# Mutations at the interface of a nanobody with PqqD

The starting design was a 124-residue nanobody set against a largely acidic face of pyrroloquinoline quinone biosynthesis protein PqqD, from candidate division MSBL1. All structures and binding effects described here were computed, not measured.

Target sequence: MELSKHAKVRMEKFGAVIFDTLKEDVFTTNEQGAEIVQLLQNGKSQREIIEELTNRYDENHDDIASDVNNFLDELAEKEILVGVE

Starting design: QVQLQESGGGLVQPGGSLRLSCAASGRTFGVHAMGWFRQAPGKGREFVASISWDGDSTDYTDSVKGRFTISRDNAKNTMYLQMNNLKPEDTATYYCARRRFGSFSSGVRAYIHWGQGTQVTVSS

Computed backbone of the complex, before any changes:
């Protein structure tokens, strides 16, 4: 899985802004959403993202997995994330 | 996993005040943004207020600005909603919830681990 070549990401203090240059859409996400996007840009898998955030926040693995999976589903629904499955 | 319990609801006259509490059990309250929602009979849940993990950033729906104040005490794993100058239209069940890590939605879809709710009734 990877970000679409049409997705341009700008990191902000509040999180991130994601521009879809093909559809001319703009989306914003919070700080943890920006962390997930950054890990995707660095080539991390879904499993690696869940593991890293679980450790970073010292949080319940299943709760992190639920949140990450929900966010990746939203990215795929918006066609910002491609090659998902 | 985080479990949330609201308290502090009740019956008040218009112009009165209430303070709601949302007590968290479980691991790490202090890493999560949190929110208050409300649901009037026959309506969907609507956003009321949100607060960042450290309390530095807050947001409110327009109809409560200047009357409601959200706050949190991470040492006590508790979030609060101070409600002043209450009006009949504030009558609802109030819910607290945890903000998901990463979401594009700002509504109910962005929140998880909902509490059971506390009733606020504002009536003459």
């Amino acid at each position: 899985m990877e970000l679409s070549k049409h997705a341009k990401v700008r990191m902000e203090k509040f999180g991130a802004v994601i521009f879809d240059t093909l559809k001319e859409d703009v989306f914003t996400t919070n700080e943890q959403g920006a962390e997930i996007v950054q890990l995707l840009q660095n080539g991390k898998s879904q499993r690696e993202i869940i593991e890293e955030l679980t450790n970073r926040y010292d949080e319940n693995h299943d709760d992190i997995a639920s949140d990450v999976n929900n966010f990746l589903d939203e990215l795929a629904e918006k066609e910002i994330l491609v090659g998902v499955e | 996993q985080v479990q949330l319990q609201e308290s502090g609801g009740g019956l008040v006259q218009p112009g009165g005040s209430l303070r709601l509490s949302c007590a968290a059990s479980g691991r790490t309250f202090g890493v999560h943004a949190m929110g208050w929602f409300r649901q009037a009979p026959g309506k969907g849940r609507e956003f009321v207020a949100s607060i960042s993990w450290d309390g530095d950033s807050t947001d409110y729906t327009d109809s409560v600005k200047g009357r409601f104040t959200i706050s949190r005490d991470n040492a006590k794993n508790t979030m609060y909603l101070q409600m002043n100058n209450l009006k009949p239209e504030d009558t609802a069940t109030y819910y607290c919830a945890r903000r998901r890590f990463g979401s594009f939605s700002s509504g109910v879809r962005a929140y998880i681990h909902w509490g059971q709710g506390t009733q606020v009734t504002v009536s003459s």

Residues are numbered sequentially, not by an antibody scheme. The binder's CDR3 loop dominated the interface: Phe101 lay against target Gln32, Tyr57, Ile64 and Asp67, and Phe104 covered a patch including target Phe27, Phe71 and Leu75. Binder Arg98 and Arg100 formed salt bridges with target Asp67, as Arg109 did with target Glu74 and Glu77. CDR1 met the target loop from Tyr57 to Glu59. Each mutant was compared with its parent sequence, the best design at that point.

## 1. Positions 105 and 109

With serine 105 mutated to asparagine and arginine 109 to tyrosine, the binder's predicted hold was far weaker. Ser105 had only grazed target Glu74, so losing the salt bridges of Arg109 seemed the likelier cause, although the mutant could not be placed reliably.

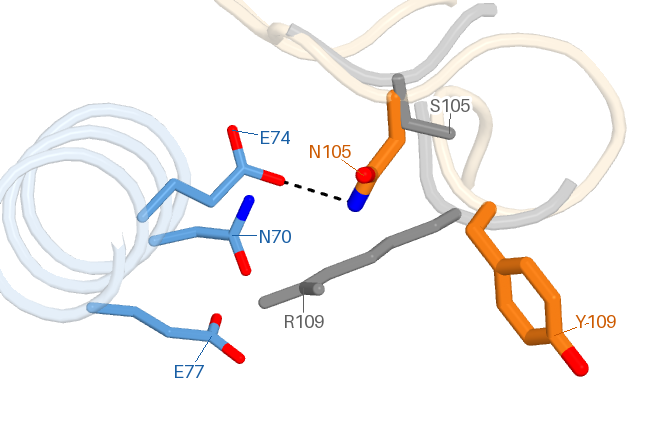
Arginine 109 to tyrosine and serine 105 to asparagine (old side chains gray, new orange), with target Asn70, Glu74 and Glu77 (blue). Each close-up shows one of several predicted models, with close polar atoms joined by dashes; a bond that most other predictions lack is treated as absent in the text.

## 2. Positions 101 and 104

The binding prediction for phenylalanine 101 to leucine with phenylalanine 104 to isoleucine was a gain. Leu101 kept target Gln32 and Asp67, while Ile104 kept Phe27, Phe71 and Leu75 and added a backbone hydrogen bond to Glu74. Smaller aliphatic groups may have seated the loop better, though neither mutation was isolated. This became the parent sequence.

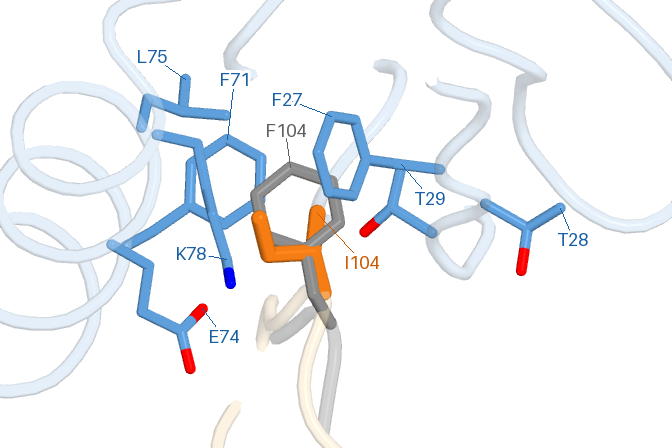
Phenylalanine 104 to isoleucine, with target Phe27, Phe71, Glu74 and Leu75.

## 3. Positions 32 and 98

The computed affinity conferred by histidine 32 to asparagine and arginine 98 to leucine fell far below the parent's. Position 32 remained marginal, but Leu98 made no lasting contact in place of the salt bridge to target Asp67, suggesting that the charge mattered.

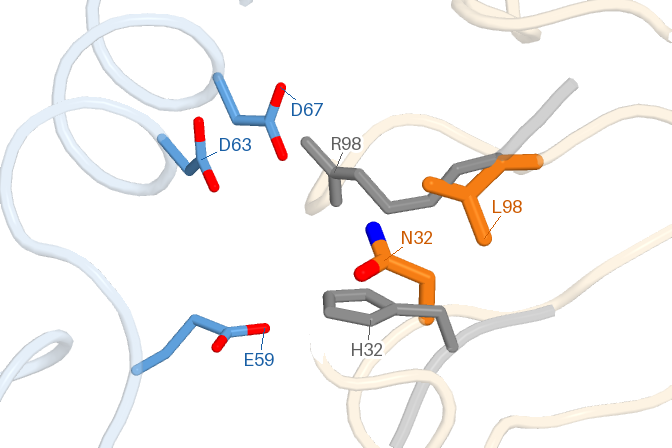
Histidine 32 to asparagine and arginine 98 to leucine, with target Glu59, Asp63 and Asp67.

## 4. Positions 101 and 103

Mutating leucine 101 to threonine and serine 103 to leucine greatly weakened the modelled hold. No dependable pose emerged. The pair shortened the side chain that met target Gln32 and removed a hydroxyl bonded to target Glu74; either could have contributed.

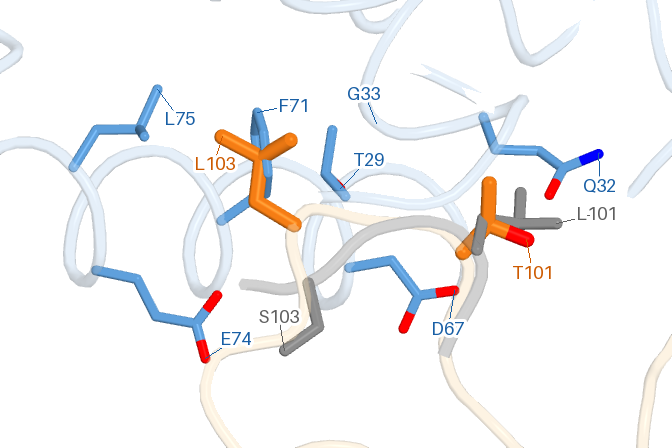
Serine 103 to leucine and leucine 101 to threonine, laid onto the parent's pose, with target Thr29, Gln32 and Glu74.

## 5. Positions 101 and 104

For leucine 101 to alanine with isoleucine 104 to phenylalanine, the prediction was a large loss. The binding geometry was unresolved. Since the starting design had accommodated Phe104, alanine's short reach toward target Gln32 and Asp67 was the more plausible cause.

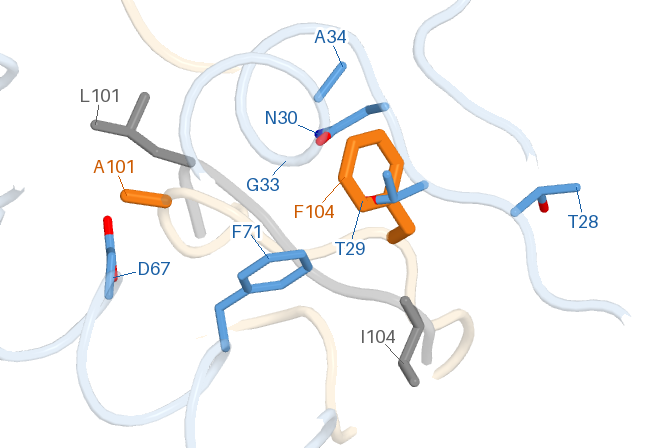
Isoleucine 104 to phenylalanine and leucine 101 to alanine, laid onto the parent's pose, with target Thr28, Asp67 and Phe71.

## 6. Positions 101 and 102

Predicted affinity after leucine 101 to isoleucine and glycine 102 to leucine trailed the parent's by far. The pose shifted: Leu102 occupied the site at target Gln32 and Asp67, while Ile101 moved toward Glu59 and Asp63. Binder Ser103 lost its bonds to target Thr29 and Glu74, suggesting that added bulk had displaced the loop.

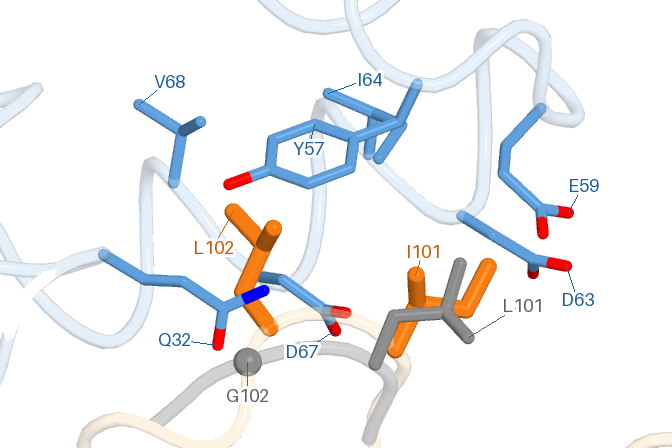
Leucine 101 to isoleucine and glycine 102 to leucine, the parent laid onto the new pose, with target Gln32, Glu59 and Asp67.

## 7. Positions 109 and 113

With arginine 109 mutated to histidine and histidine 113 to asparagine, the expected hold was weaker. Neither shorter replacement engaged the target steadily. The cost probably lay in the lost salt bridges from 109 to target Glu74 and Glu77, the lost hydrogen bond from 113 to Asp63, or both.

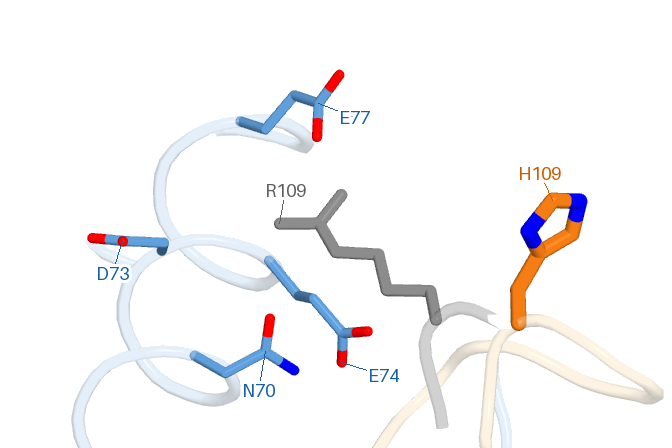
Arginine 109 to histidine, with target Asn70, Glu74 and Glu77.

## 8. Positions 99 and 102

Arginine 99 to glutamine with glycine 102 to tyrosine gave a large predicted loss. Position 99 stayed peripheral, while Tyr102 reached target Ile36, Leu53 and Val68. Binder Arg98 lost its salt bridge to target Asp67, and the new packing apparently could not offset the rearrangement or the reduced positive charge.

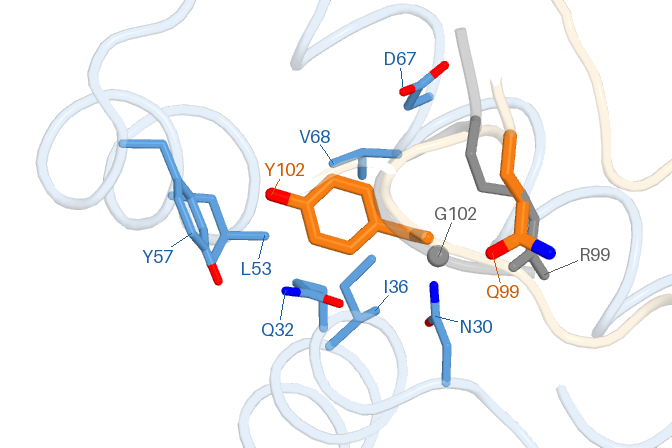
Glycine 102 to tyrosine and arginine 99 to glutamine, with target Asn30, Ile36, Leu53 and Val68.

## 9. Positions 101 and 109

The computed affinity with leucine 101 to asparagine and arginine 109 to aspartate lay far below the parent's. No reliable complex was obtained, but aspartate would presumably repel target Glu74 and Glu77, and polar asparagine would poorly replace leucine's packing.

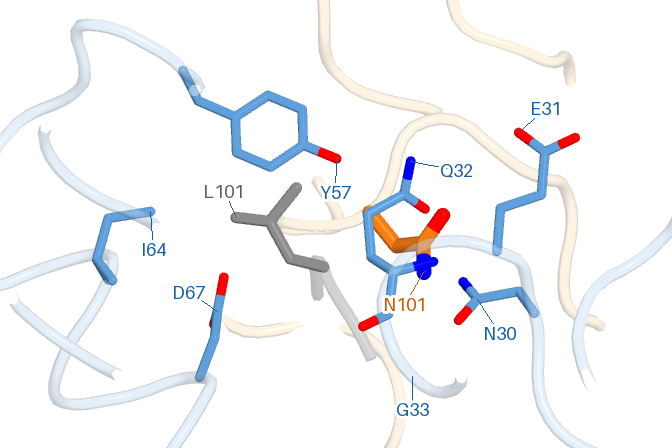
Leucine 101 to asparagine, laid onto the parent's pose, with target Gln32, Ile64 and Asp67.

## 10. Positions 102 and 104

Mutating glycine 102 to valine and isoleucine 104 to histidine left the predicted hold about the same. Val102 gained packing against target Ile36 and Phe71, whereas His104 gave up Phe71 and Leu75 and bonded to the Thr28 backbone. These effects may have cancelled, and the parent sequence was retained.

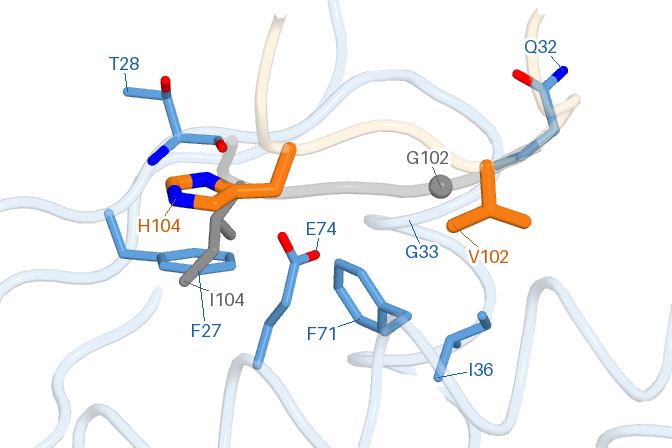
Isoleucine 104 to histidine and glycine 102 to valine, with target Phe27, Thr28, Ile36 and Phe71.

## 11. Positions 102 and 112

The prediction for glycine 102 to proline with isoleucine 112 to arginine was a large loss. Pro102 packed much as valine had, and Arg112 paired with target Asp63, but binder Arg98 and Leu101 lost contacts with target Asp67. Proline's rigidity and missing amide hydrogen may have been responsible.

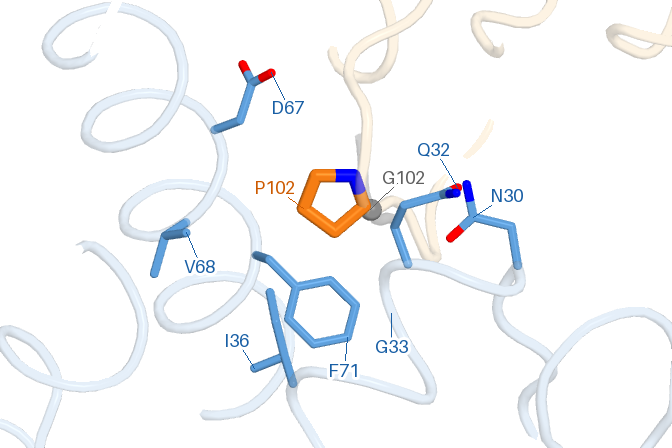
Glycine 102 to proline, with target Gln32, Ile36, Asp67 and Phe71.

## 12. Positions 102 and 104

Modelled affinity after glycine 102 to lysine and isoleucine 104 to alanine fell far short of the parent's. The mutant's placement was uncertain. Lysine may have brought charge into a partly hydrophobic site, while alanine offered little to target Phe27 and Phe71.

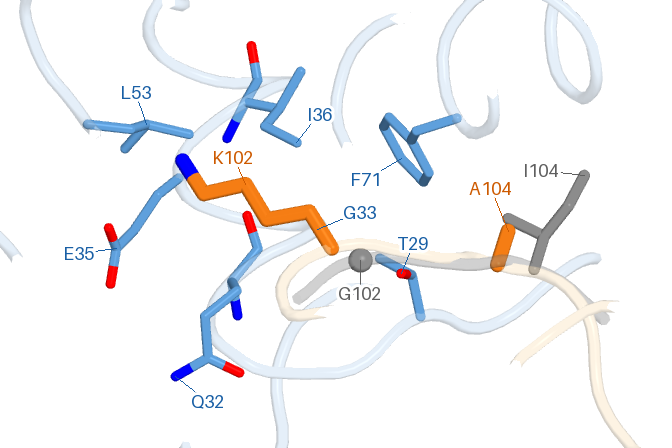
Isoleucine 104 to alanine and glycine 102 to lysine, laid onto the parent's pose, with target Gln32, Ile36 and Phe71.

## 13. Positions 104 and 109

With isoleucine 104 and arginine 109 both mutated to methionine, the computed hold was weaker. Met104 reproduced isoleucine's contacts, whereas uncharged Met109 lost target Asn70, Glu74 and Glu77, which pointed to position 109 without isolating it.

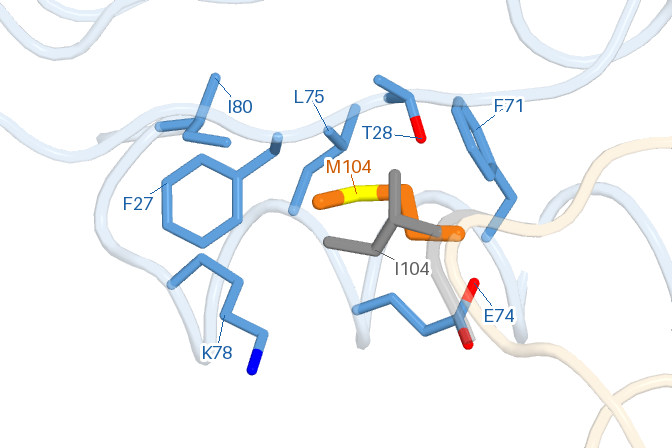
Isoleucine 104 to methionine, with target Phe27, Phe71, Glu74 and Leu75.

## 14. Positions 103 and 109

Serine 103 to leucine with arginine 109 to glutamine produced a large predicted loss. Both original side chains had engaged target Glu74, and removing them together may explain why no convincing pose was found.

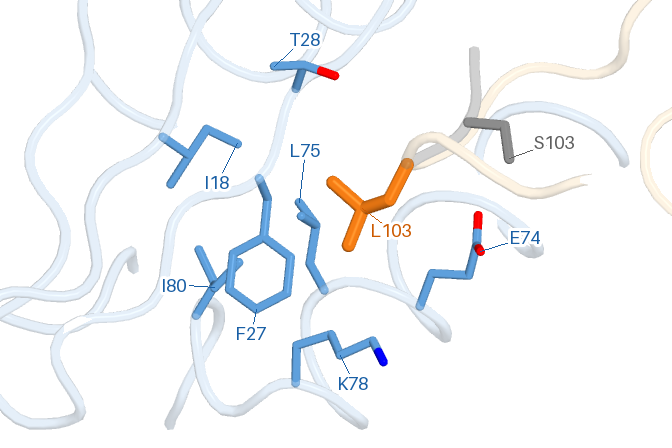
Serine 103 to leucine, with target Phe27, Thr28 and Glu74.

## 15. Positions 104 and 105

The affinity expected from isoleucine 104 to tyrosine and serine 105 to aspartate was far below the parent's. No trustworthy structure resulted. Aspartate replaced a hydrogen-bond partner of target Glu74 with a like charge, and tyrosine's hydroxyl may have suited the hydrophobic patch poorly.

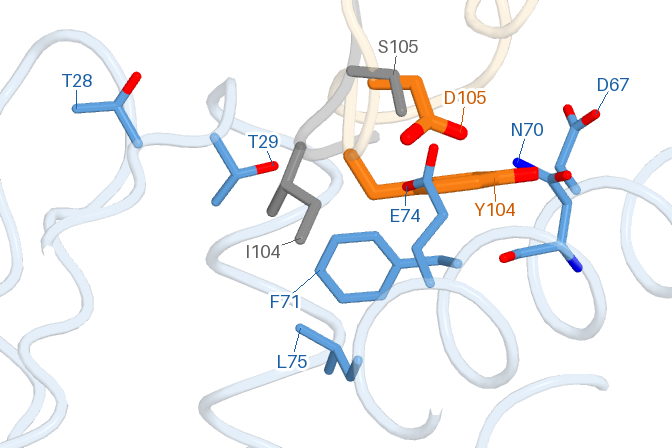
Isoleucine 104 to tyrosine and serine 105 to aspartate, laid onto the parent's pose, with target Phe71, Glu74 and Leu75.

## 16. Positions 32 and 105

With histidine 32 mutated to valine and serine 105 to tyrosine, the predicted hold was stronger. Tyr105 rested against target Glu74, replacing serine's hydrogen bond, and Val32 gave up a glancing contact with Glu59. Binder Val31 gained target Tyr57, and Ile104 exchanged target Leu75 for Lys78. Broader packing may have helped, though neither mutation could be credited alone. This became the parent sequence.

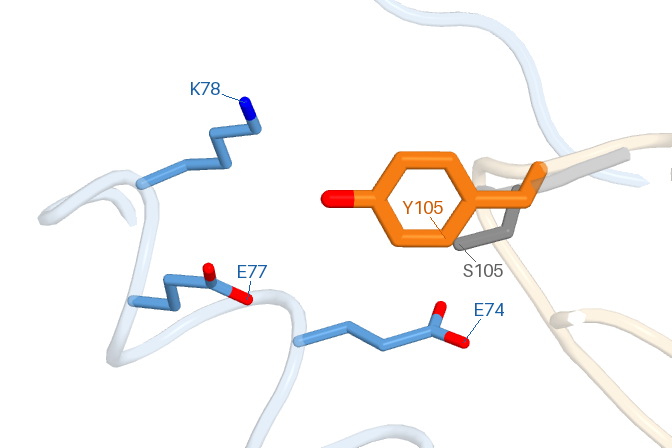
Serine 105 to tyrosine, with target Glu74, Glu77 and Lys78.

## 17. Positions 104 and 109

For isoleucine 104 to glutamine with arginine 109 to asparagine, the prediction was a large loss. The complex could not be modelled with confidence; neutral polar groups probably replaced neither the packing against target Phe27 nor the salt bridge to Glu77.

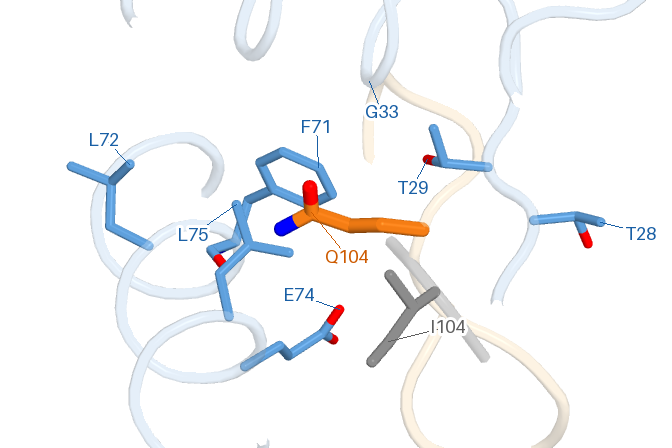
Isoleucine 104 to glutamine, laid onto the parent's pose, with target Phe71, Glu74 and Leu75.

## 18. Positions 28 and 100

Computed affinity after threonine 28 to glycine and arginine 100 to proline trailed the parent's widely. Gly28 gained a backbone hydrogen bond to target Glu59, but Pro100 lost target Asn70 and the salt bridge to Asp67. Lost charge or a constrained backbone probably outweighed the new bond.

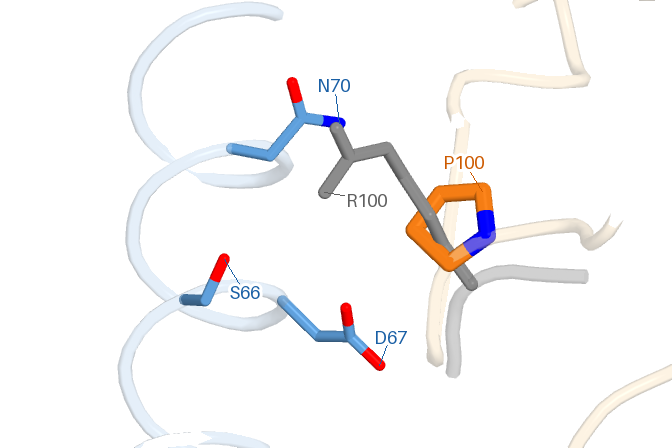
Arginine 100 to proline, with target Ser66, Asp67 and Asn70.

## The final design and the target's preferences

Mutant 16 was the best overall, carrying histidine 32 to valine, phenylalanine 101 to leucine, phenylalanine 104 to isoleucine and serine 105 to tyrosine. Its predicted binding far exceeded that of the starting design, with moderate confidence in the interface.

Final sequence: QVQLQESGGGLVQPGGSLRLSCAASGRTFGVVAMGWFRQAPGKGREFVASISWDGDSTDYTDSVKGRFTISRDNAKNTMYLQMNNLKPEDTATYYCARRRLGSIYSGVRAYIHWGQGTQVTVSS

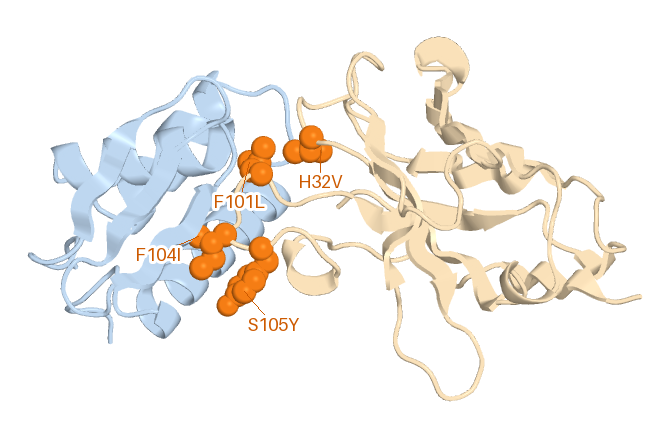
The final complex, with the target pale blue, the binder pale orange and the mutated side chains as orange spheres.

The predictions favored arginines at binder positions 98 and 100, facing target Asp67, and at 109, facing Glu77. Between them they favored leucine at 101, glycine at 102 (valine was tolerated alongside His104), a hydrogen-bonding serine at 103 and isoleucine at 104, with Tyr105 and Val32 as a pair. They disfavored removing those arginines, short or polar residues at 101, large residues or proline at 102, and acidic residues near target Glu74. Because mutations always came in pairs, each single-position preference remained an inference, but together they described a binder with medium-sized aliphatic contacts flanked by positive charge.